Student: The target is a nucleotidyl transferase of the AbiEii/AbiGii toxin family, from Eisenbergiella: MNIPMKIDITTGDEITPRQIDYRYKCMFEEKSVLVKAYTLETILAEKYETVMRRNIGNTRARDFYDLFVLMKIKKNEIRWDILKEAVLATSKKRGSWEELKEYRKIIEEMRESDFLRRVWKKYKEENTYSEGIKFKDTLDTILEIGIMLEK

The starting design is a 67-residue minibinder: SNVFELVRENLQIEGFFFGGAKVDVEVDKERREILVRMTFPPDADEEDIEMFLRLTENLLEEVFGHQ

In silico complex, binder last:
Amino acid sequence: MNIPMKIDITTGDEITPRQIDYRYKCMFEEKSVLVKAYTLETILAEKYETVMRRNIGNTRARDFYDLFVLMKIKKNEIRWDILKEAVLATSKKRGSWEELKEYRKIIEEMRESDFLRRVWKKYKEENTYSEGIKFKDTLDTILEIGIMLEK
Amino acid sequence: SNVFELVRENLQIEGFFFGGAKVDVEVDKERREILVRMTFPPDADEEDIEMFLRLTENLLEEVFGHQ
Repeated sequence: MNIPMKIDITTGDEITPRQIDYRYKCMFEEKSVLVKAYTLETILAEKYETVMRRNIGNTRARDFYDLFVLMKIKKNEIRWDILKEAVLATSKKRGSWEELKEYRKIIEEMRESDFLRRVWKKYKEENTYSEGIKFKDTLDTILEIGIMLEK
Repeated sequence: SNVFELVRENLQIEGFFFGGAKVDVEVDKERREILVRMTFPPDADEEDIEMFLRLTENLLEEVFGHQ
């Protein structure tokens, strides 16, 4: 196995950005021209899996927001067969694939979670661009994704 | 046809969604090295940074990896 990676990390604090320099050694031989076409599905798959896996203990309110906005704006660009394969790949790596079959149950538990409601409320207070979005709307969107992945 | 620009664009989009990173990509053909410079806001979540590093490696391996 070749691990062609070098990471230089600058420590961030409350007001200082964190800088990471990722270095990749390569032969500069082009293999794929499809990279651009999969970015939407990659983002959706990672965030969907994370929301489902973290369930009611999730503190990542941004993922609920991103899934909602991406579905609202980019739904017609989603290639669902590619998204399904991406979700399969990431969930198998994370060991969550079998749990994700129960997406309806997971979402209902999220709807009833006082903790998640507080997480979302705090996110909205800190991020005014999300003010018009109810937590229920994000969960309805995530349910729609699960239904489309099941077909 | 400019594969490095496509990679930069994809990483910039992914960085935005994972940690809010601002991303620049520099190519050093002499050293056979690609530098991805990631600047995260101070409050970036550690899991977002780890996910973006993993996605960056996956993308670079898919485009430039020998396989």

Where do they meet?

Tutor: Every structure and outcome here is computed, and nothing is measured. The binder's second strand pairs with the target's backbone from Arg18 to Cys26. Its first helix and the following loop lie against a helical surface that includes target Thr39, Ile43 and Lys47, while acidic binder residues face target Arg53, Arg54, Arg60 and Arg94.

Student: Each step alters the working design, the best binder so far. What does Glu46Arg, in the second helix, do?

Tutor: It scores about level with the start and is not kept. Binder Glu46 forms a salt bridge with target Arg18, whereas arginine finds no steady partner. That bridge appears dispensable.

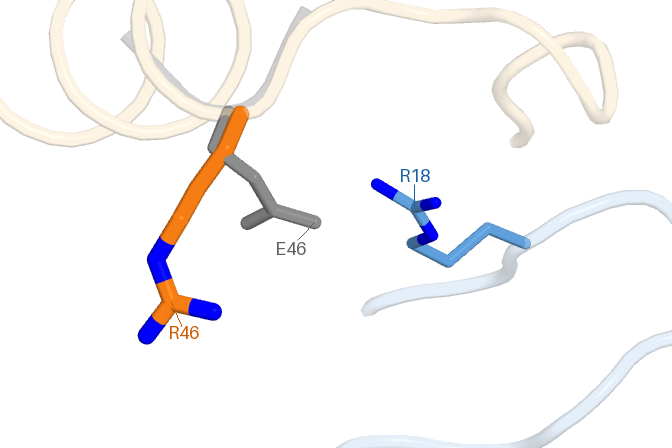
Glu46Arg near target Arg18, with the old side chain in gray, the new one in orange and target residues in blue. In every panel, a dashed line is a polar contact in that particular model; the text counts only contacts that most of the models share.

Student: And Phe40Glu, in the second strand?

Tutor: That is a large predicted loss. Binder Phe40 rests on target Ile20 and makes a backbone hydrogen bond with target Arg18. With glutamate, the binder cannot be placed reliably. A charged group is probably a poor replacement for a ring against a hydrophobic side chain.

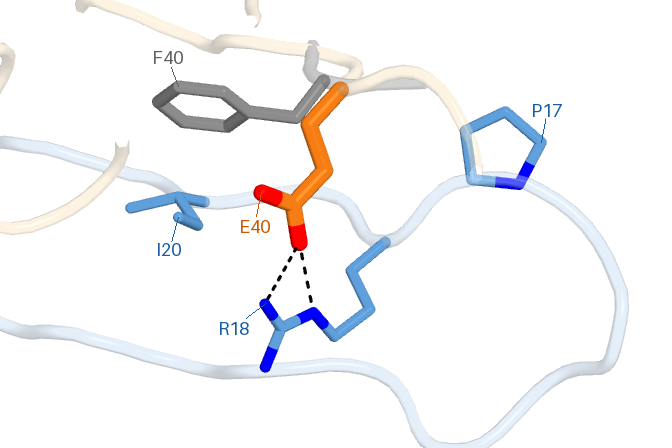
Phe40Glu with target Pro17, Arg18 and Ile20.

Student: What about Glu14Asp in the first helix, with Glu33Asn in the second strand?

Tutor: The pair scores below the start. Binder Glu33 lies against target Arg23 and forms salt bridges with it and Lys25, which neutral asparagine cannot do. Either acid at binder position 14 only grazes target Thr39 and Ile43. The lost bridges are a plausible cause, though neither substitution is tested alone.

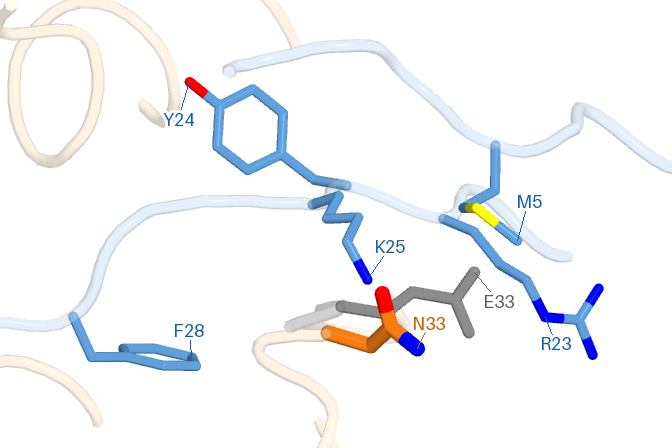
Glu33Asn with target Arg23, Tyr24, Lys25 and Phe28.

Student: How does Phe18Gln fare, in the loop after the first helix?

Tutor: It comes out far behind in the prediction. Binder Phe18 nestles against target Ile43, Glu46 and Lys47, and glutamine leaves no dependable binding arrangement. Even charged residues have hydrocarbon stems, so this patch probably suits a broad nonpolar ring better than an amide.

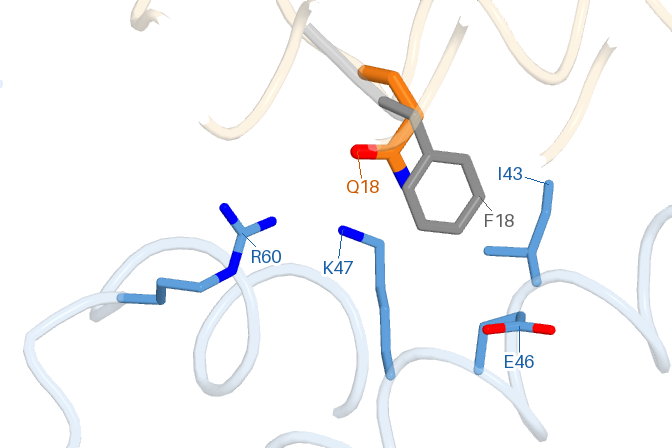
Phe18Gln among target Ile43, Glu46, Lys47 and Arg60.

Student: Suppose the second helix takes Glu46Tyr and Met51Glu.

Tutor: Together they give a predicted loss. Tyrosine gives up the bridge to target Arg18. Binder Met51 only brushes the target, while Glu51 bridges to target Arg94 but sits against the like charge of target Glu46. Binder Glu47 also loses its own bridge to that arginine. Repulsion and competition may outweigh the new pairing, although tyrosine could contribute too.

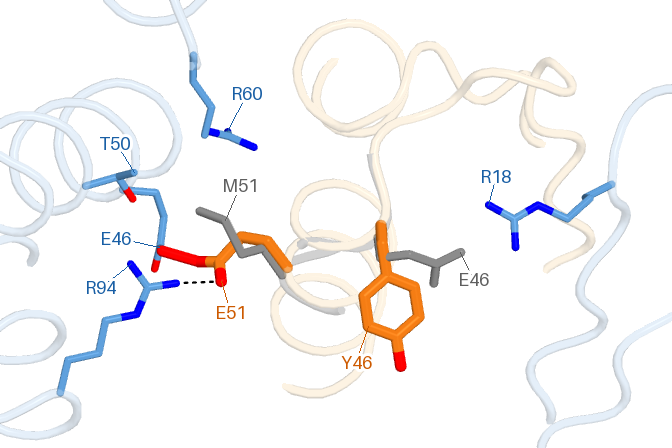
Met51Glu and Glu46Tyr with target Arg18, Glu46 and Arg94.

Student: What happens with Ile13Phe in the first helix and Arg32Glu in the second strand?

Tutor: This step scores below the start. Binder Phe13 keeps isoleucine's contact with target Thr39 and adds Ile43 and Lys74. Binder residue 32 holds its backbone bond to target Cys26 but shifts from target Phe28 to Met27, and binder Gly65 loses a hydrogen bond to target Lys31. No single cause stands out, but touching more of the target is evidently no guarantee.

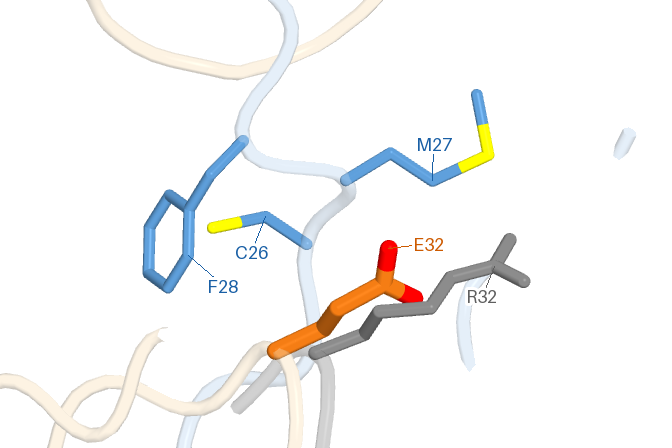
Arg32Glu beside target Cys26, Met27 and Phe28.

Student: And Leu6Glu in the first helix, with Phe40Tyr?

Tutor: A predicted gain, so both enter the working design. Binder Leu6 has no steady contact, whereas Glu6 leans on target Val35. Tyr40 preserves the backbone bond to target Arg18 and the ring contact with Ile20. Elsewhere, binder Glu62 gains a backbone hydrogen bond to target Lys31. The credit cannot be assigned to either substitution alone.

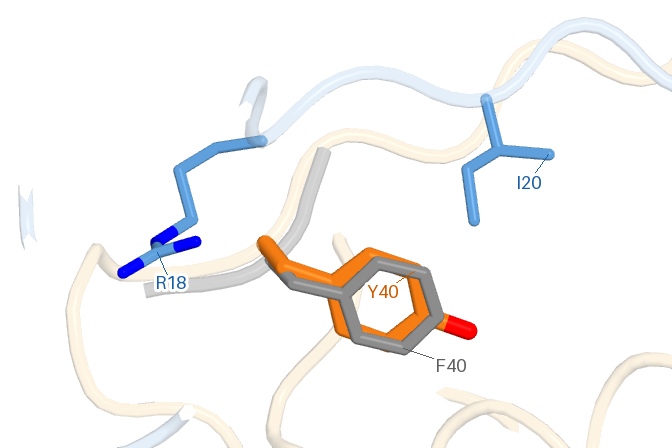
Phe40Tyr with target Arg18 and Ile20.

Student: What do Phe16His and Phe52Leu do, one in each helix?

Tutor: They leave the prediction about where it is, and neither is kept. Binder His16 makes a backbone hydrogen bond to target Arg62, which Phe16 only grazes in this working design. Neither residue at binder position 52 has a steady target contact. Binder Ile49 and Met51 pick up some packing, without evident benefit.

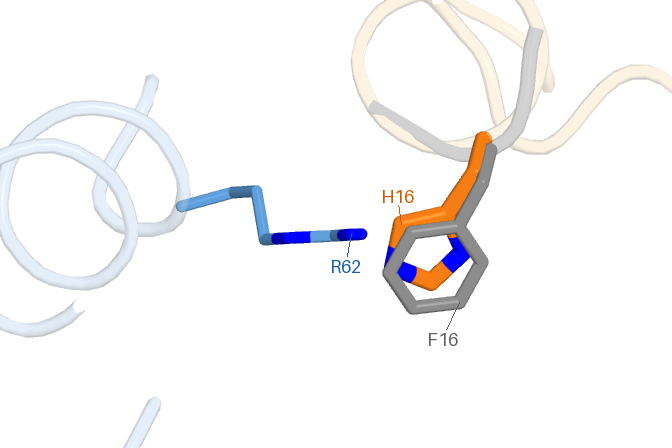
Phe16His near target Arg62.

Student: How about Gln67Trp, at the binder's C-terminus?

Tutor: It roughly ties with the working design, so glutamine stays. Glutamine touches target Lys31, while tryptophan spreads across Lys25, Cys26 and Met27. Nearby, one backbone hydrogen bond is exchanged for another. A chain end may be too mobile to profit from a larger side chain.

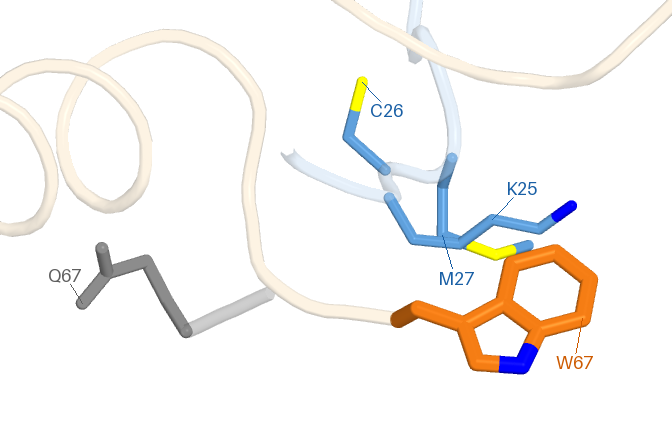
Gln67Trp with target Lys25, Cys26 and Met27, the old binder laid onto the new pose.

Student: What does Glu46Thr give?

Tutor: No appreciable change, and it is set aside. Here binder Glu46 only skims target Ile7, and threonine only skims target Arg18. As with arginine, the result suggests a peripheral position.

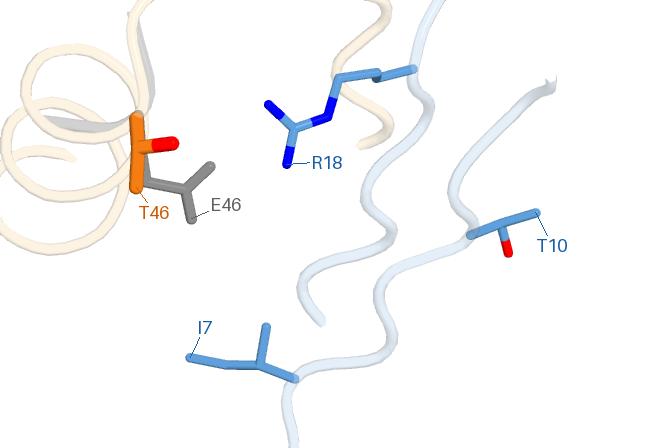
Glu46Thr with target Ile7, Thr10 and Arg18.

Student: And Ile34Leu, in the second strand?

Tutor: The two score about alike, and isoleucine remains. Both pair with the backbone of target Tyr24 and rest against Cys26. Some contacts shift elsewhere, but these similar hydrophobic side chains seem to do the same job.

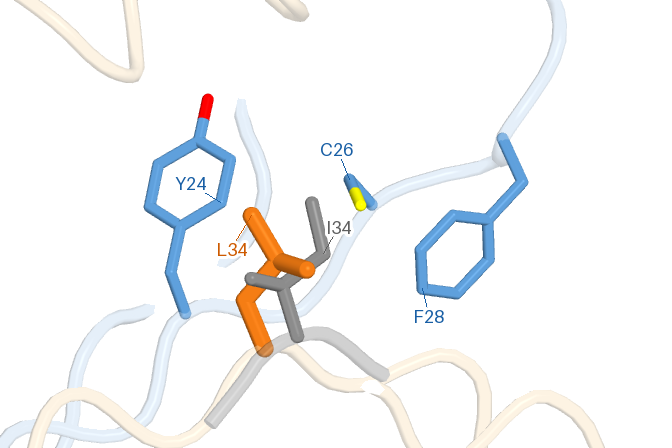
Ile34Leu beside target Tyr24, Cys26 and Phe28.

Student: What about Arg32His with Asp45Tyr, in the loop before the second helix?

Tutor: The prediction is essentially unchanged, so neither carries forward. Histidine keeps the backbone bond to target Cys26 and trades target Phe28 for Met27. Tyrosine loses aspartate's salt bridge to target Arg60. Binder Asp48 also pairs with that arginine in the starting design, which may cushion the loss.

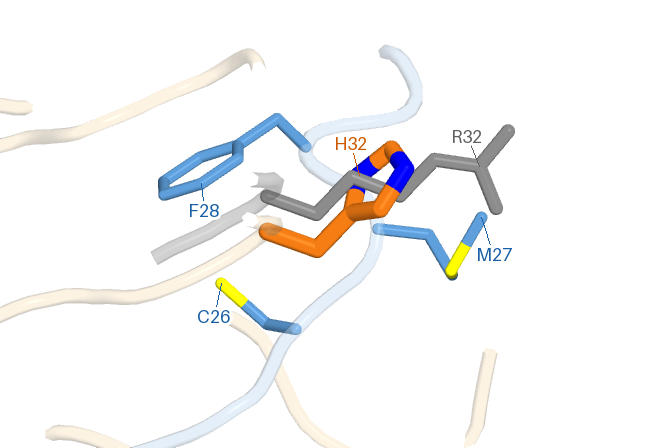
Arg32His with target Cys26, Met27 and Phe28.

Student: How does Phe18Met do alongside Glu47Asp, in the second helix?

Tutor: They score far below the working design. Methionine still touches target Ile43 and Lys47 but loses target Glu46. Binder Glu47 bridges to target Arg53, Arg54 and Arg94, whereas the shorter aspartate reaches only Arg54. The missing ring, the reduced reach or both could be responsible.

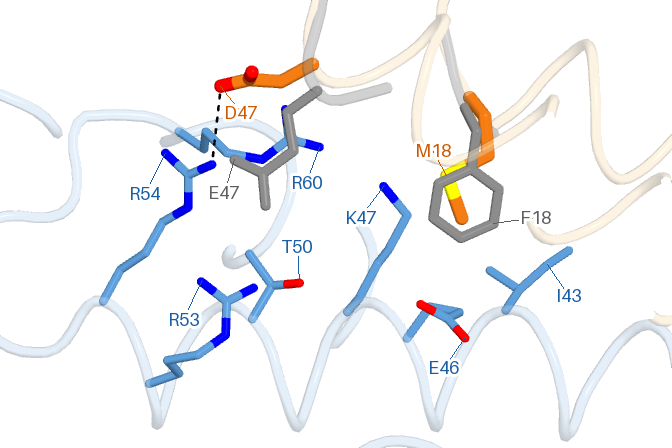
Phe18Met and Glu47Asp with target Ile43, Glu46, Lys47, Arg53 and Arg54.

Student: And Gly20Asp, in the loop after the first helix?

Tutor: It comes out ahead in the prediction and joins the working design. Glycine has no side chain and no steady target contact, while aspartate forms a salt bridge with target Arg62. Binder Ile49 also settles against target Ile20. The substitution stands alone, and the new charge pair is the likeliest explanation.

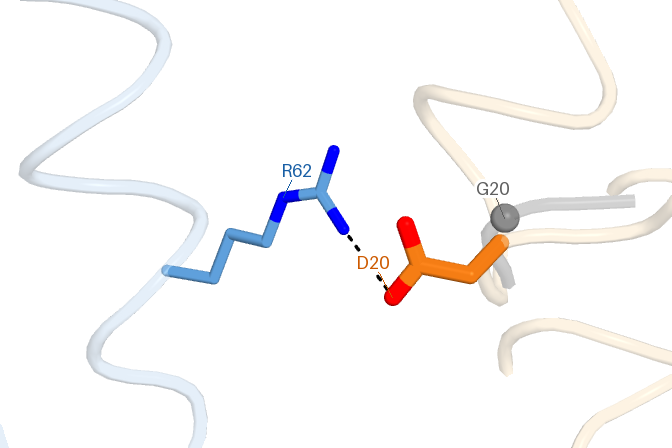
Gly20Asp near target Arg62.

Student: What follows from Thr39Asn, in the binder's second strand?

Tutor: Neither a predicted gain nor a loss, so threonine stays. It lightly touches target Pro17, Arg18 and Gln19, and asparagine sits more closely against Gln19. That contact between polar residues apparently adds little.

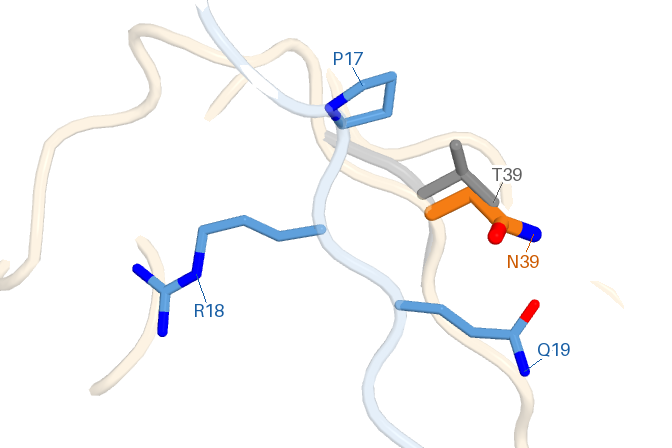
Thr39Asn with target Pro17, Arg18 and Gln19.

Student: What about Phe16His by itself?

Tutor: It scores about even and is not adopted. Both residues make a backbone hydrogen bond to target Arg62, an interaction that need not depend on which ring is attached.

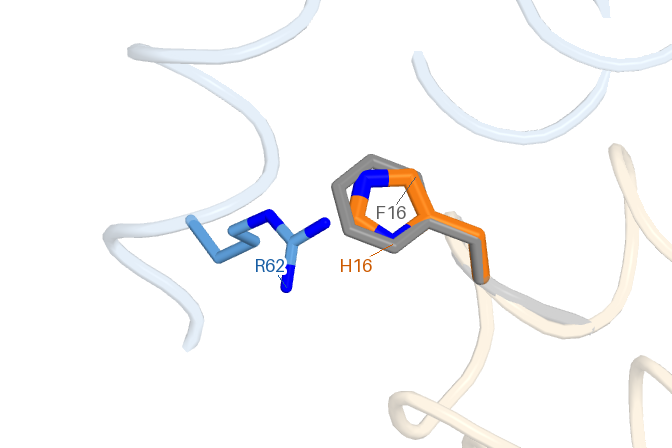
Phe16His beside target Arg62.

Student: And Phe16Tyr with Phe18Ser?

Tutor: The predicted loss is large. No trustworthy pose remains to show binder residue 16 bonding to target Arg62, or residue 18 covering target Ile43, Glu46 and Lys47. Small, polar serine is the stronger suspect, given the glutamine result and the tolerance for histidine at 16, but this step does not isolate it.

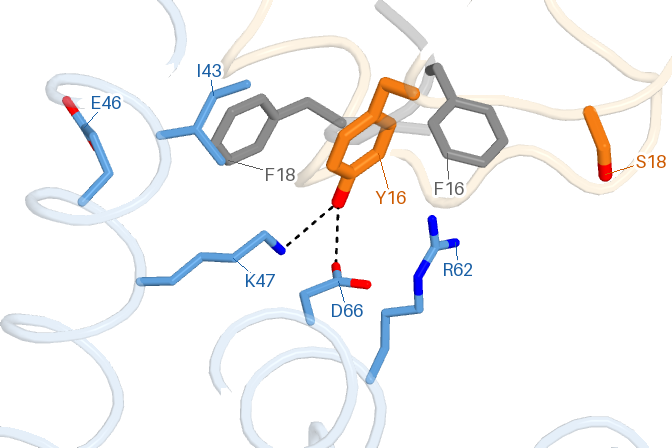
Phe16Tyr and Phe18Ser with target Ile43, Glu46, Lys47 and Arg62.

Student: How does Tyr40Asp compare?

Tutor: It falls far behind in the prediction. Tyrosine covers target Ile20 and bonds to the backbone of Arg18, but with aspartate the binder's placement becomes uncertain. Both acids fare badly here, which suggests that this end of the strand needs side-chain packing as well as backbone pairing.

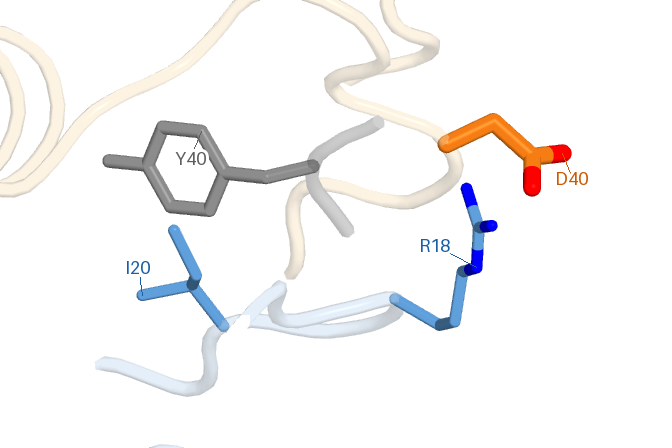
Tyr40Asp with target Arg18 and Ile20.

Student: What does Glu14Leu do in the first helix?

Tutor: It scores above the working design and is kept. Binder Glu14 only grazes target Thr39, Thr42 and Ile43, whereas leucine packs against Thr39 and Ile43. A nonpolar side chain probably suits this patch because it can cover it without the cost of stripping water from a charge.

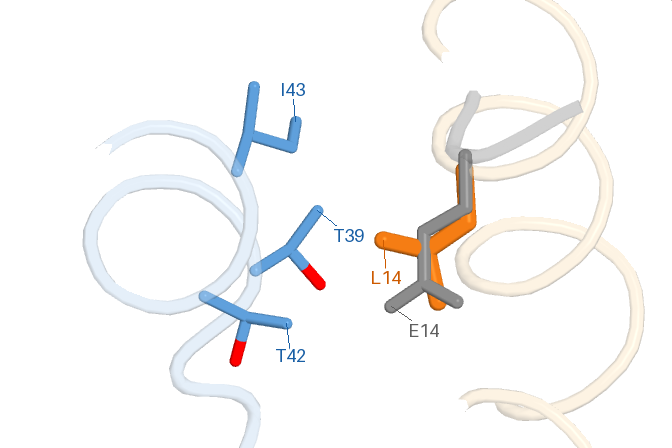
Glu14Leu with target Thr39, Thr42 and Ile43.

Student: Which design is best overall?

Tutor: The one carrying Leu6Glu, Glu14Leu, Gly20Asp and Phe40Tyr. It scores far above the start, and its interface is predicted with confidence. Its sequence is: SNVFEEVRENLQILGFFFGDAKVDVEVDKERREILVRMTYPPDADEEDIEMFLRLTENLLEEVFGHQ

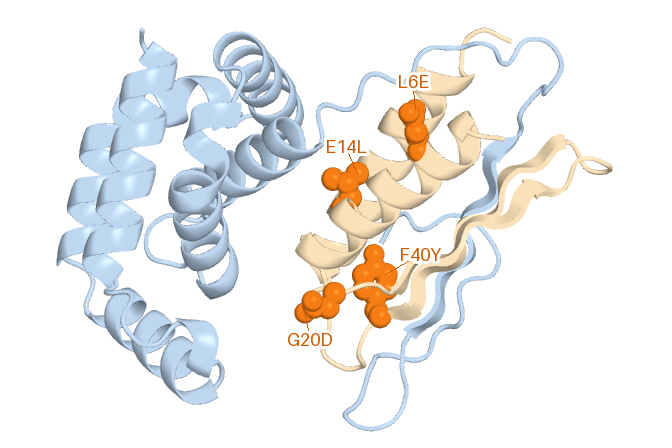
The whole final complex, with the target in pale blue, the binder in pale orange and the side chains that differ from the start as orange spheres.

Student: So what does this target want from a binder?

Tutor: The predictions favor a strand paired along target Arg18 to Cys26, with an aromatic ring at binder position 40 over target Ile20. Around target Ile43 they favor hydrophobic cover from binder Phe18 and Leu14. Binder Phe17 packs there too, though it is never varied.

They also favor acids that can reach basic target residues, most clearly binder Asp20 opposite target Arg62. Binder Glu47 and Glu33 look worth keeping, as does Glu6, but that evidence comes from paired substitutions. Binder positions 16, 34, 39, 46 and 67 tolerate the single substitutions tried.

The predictions argue against an acid at binder position 40 or a polar replacement for Phe18. Less certainly, they also discourage shortening binder Glu47 or placing an acid at binder position 51, beside target Glu46.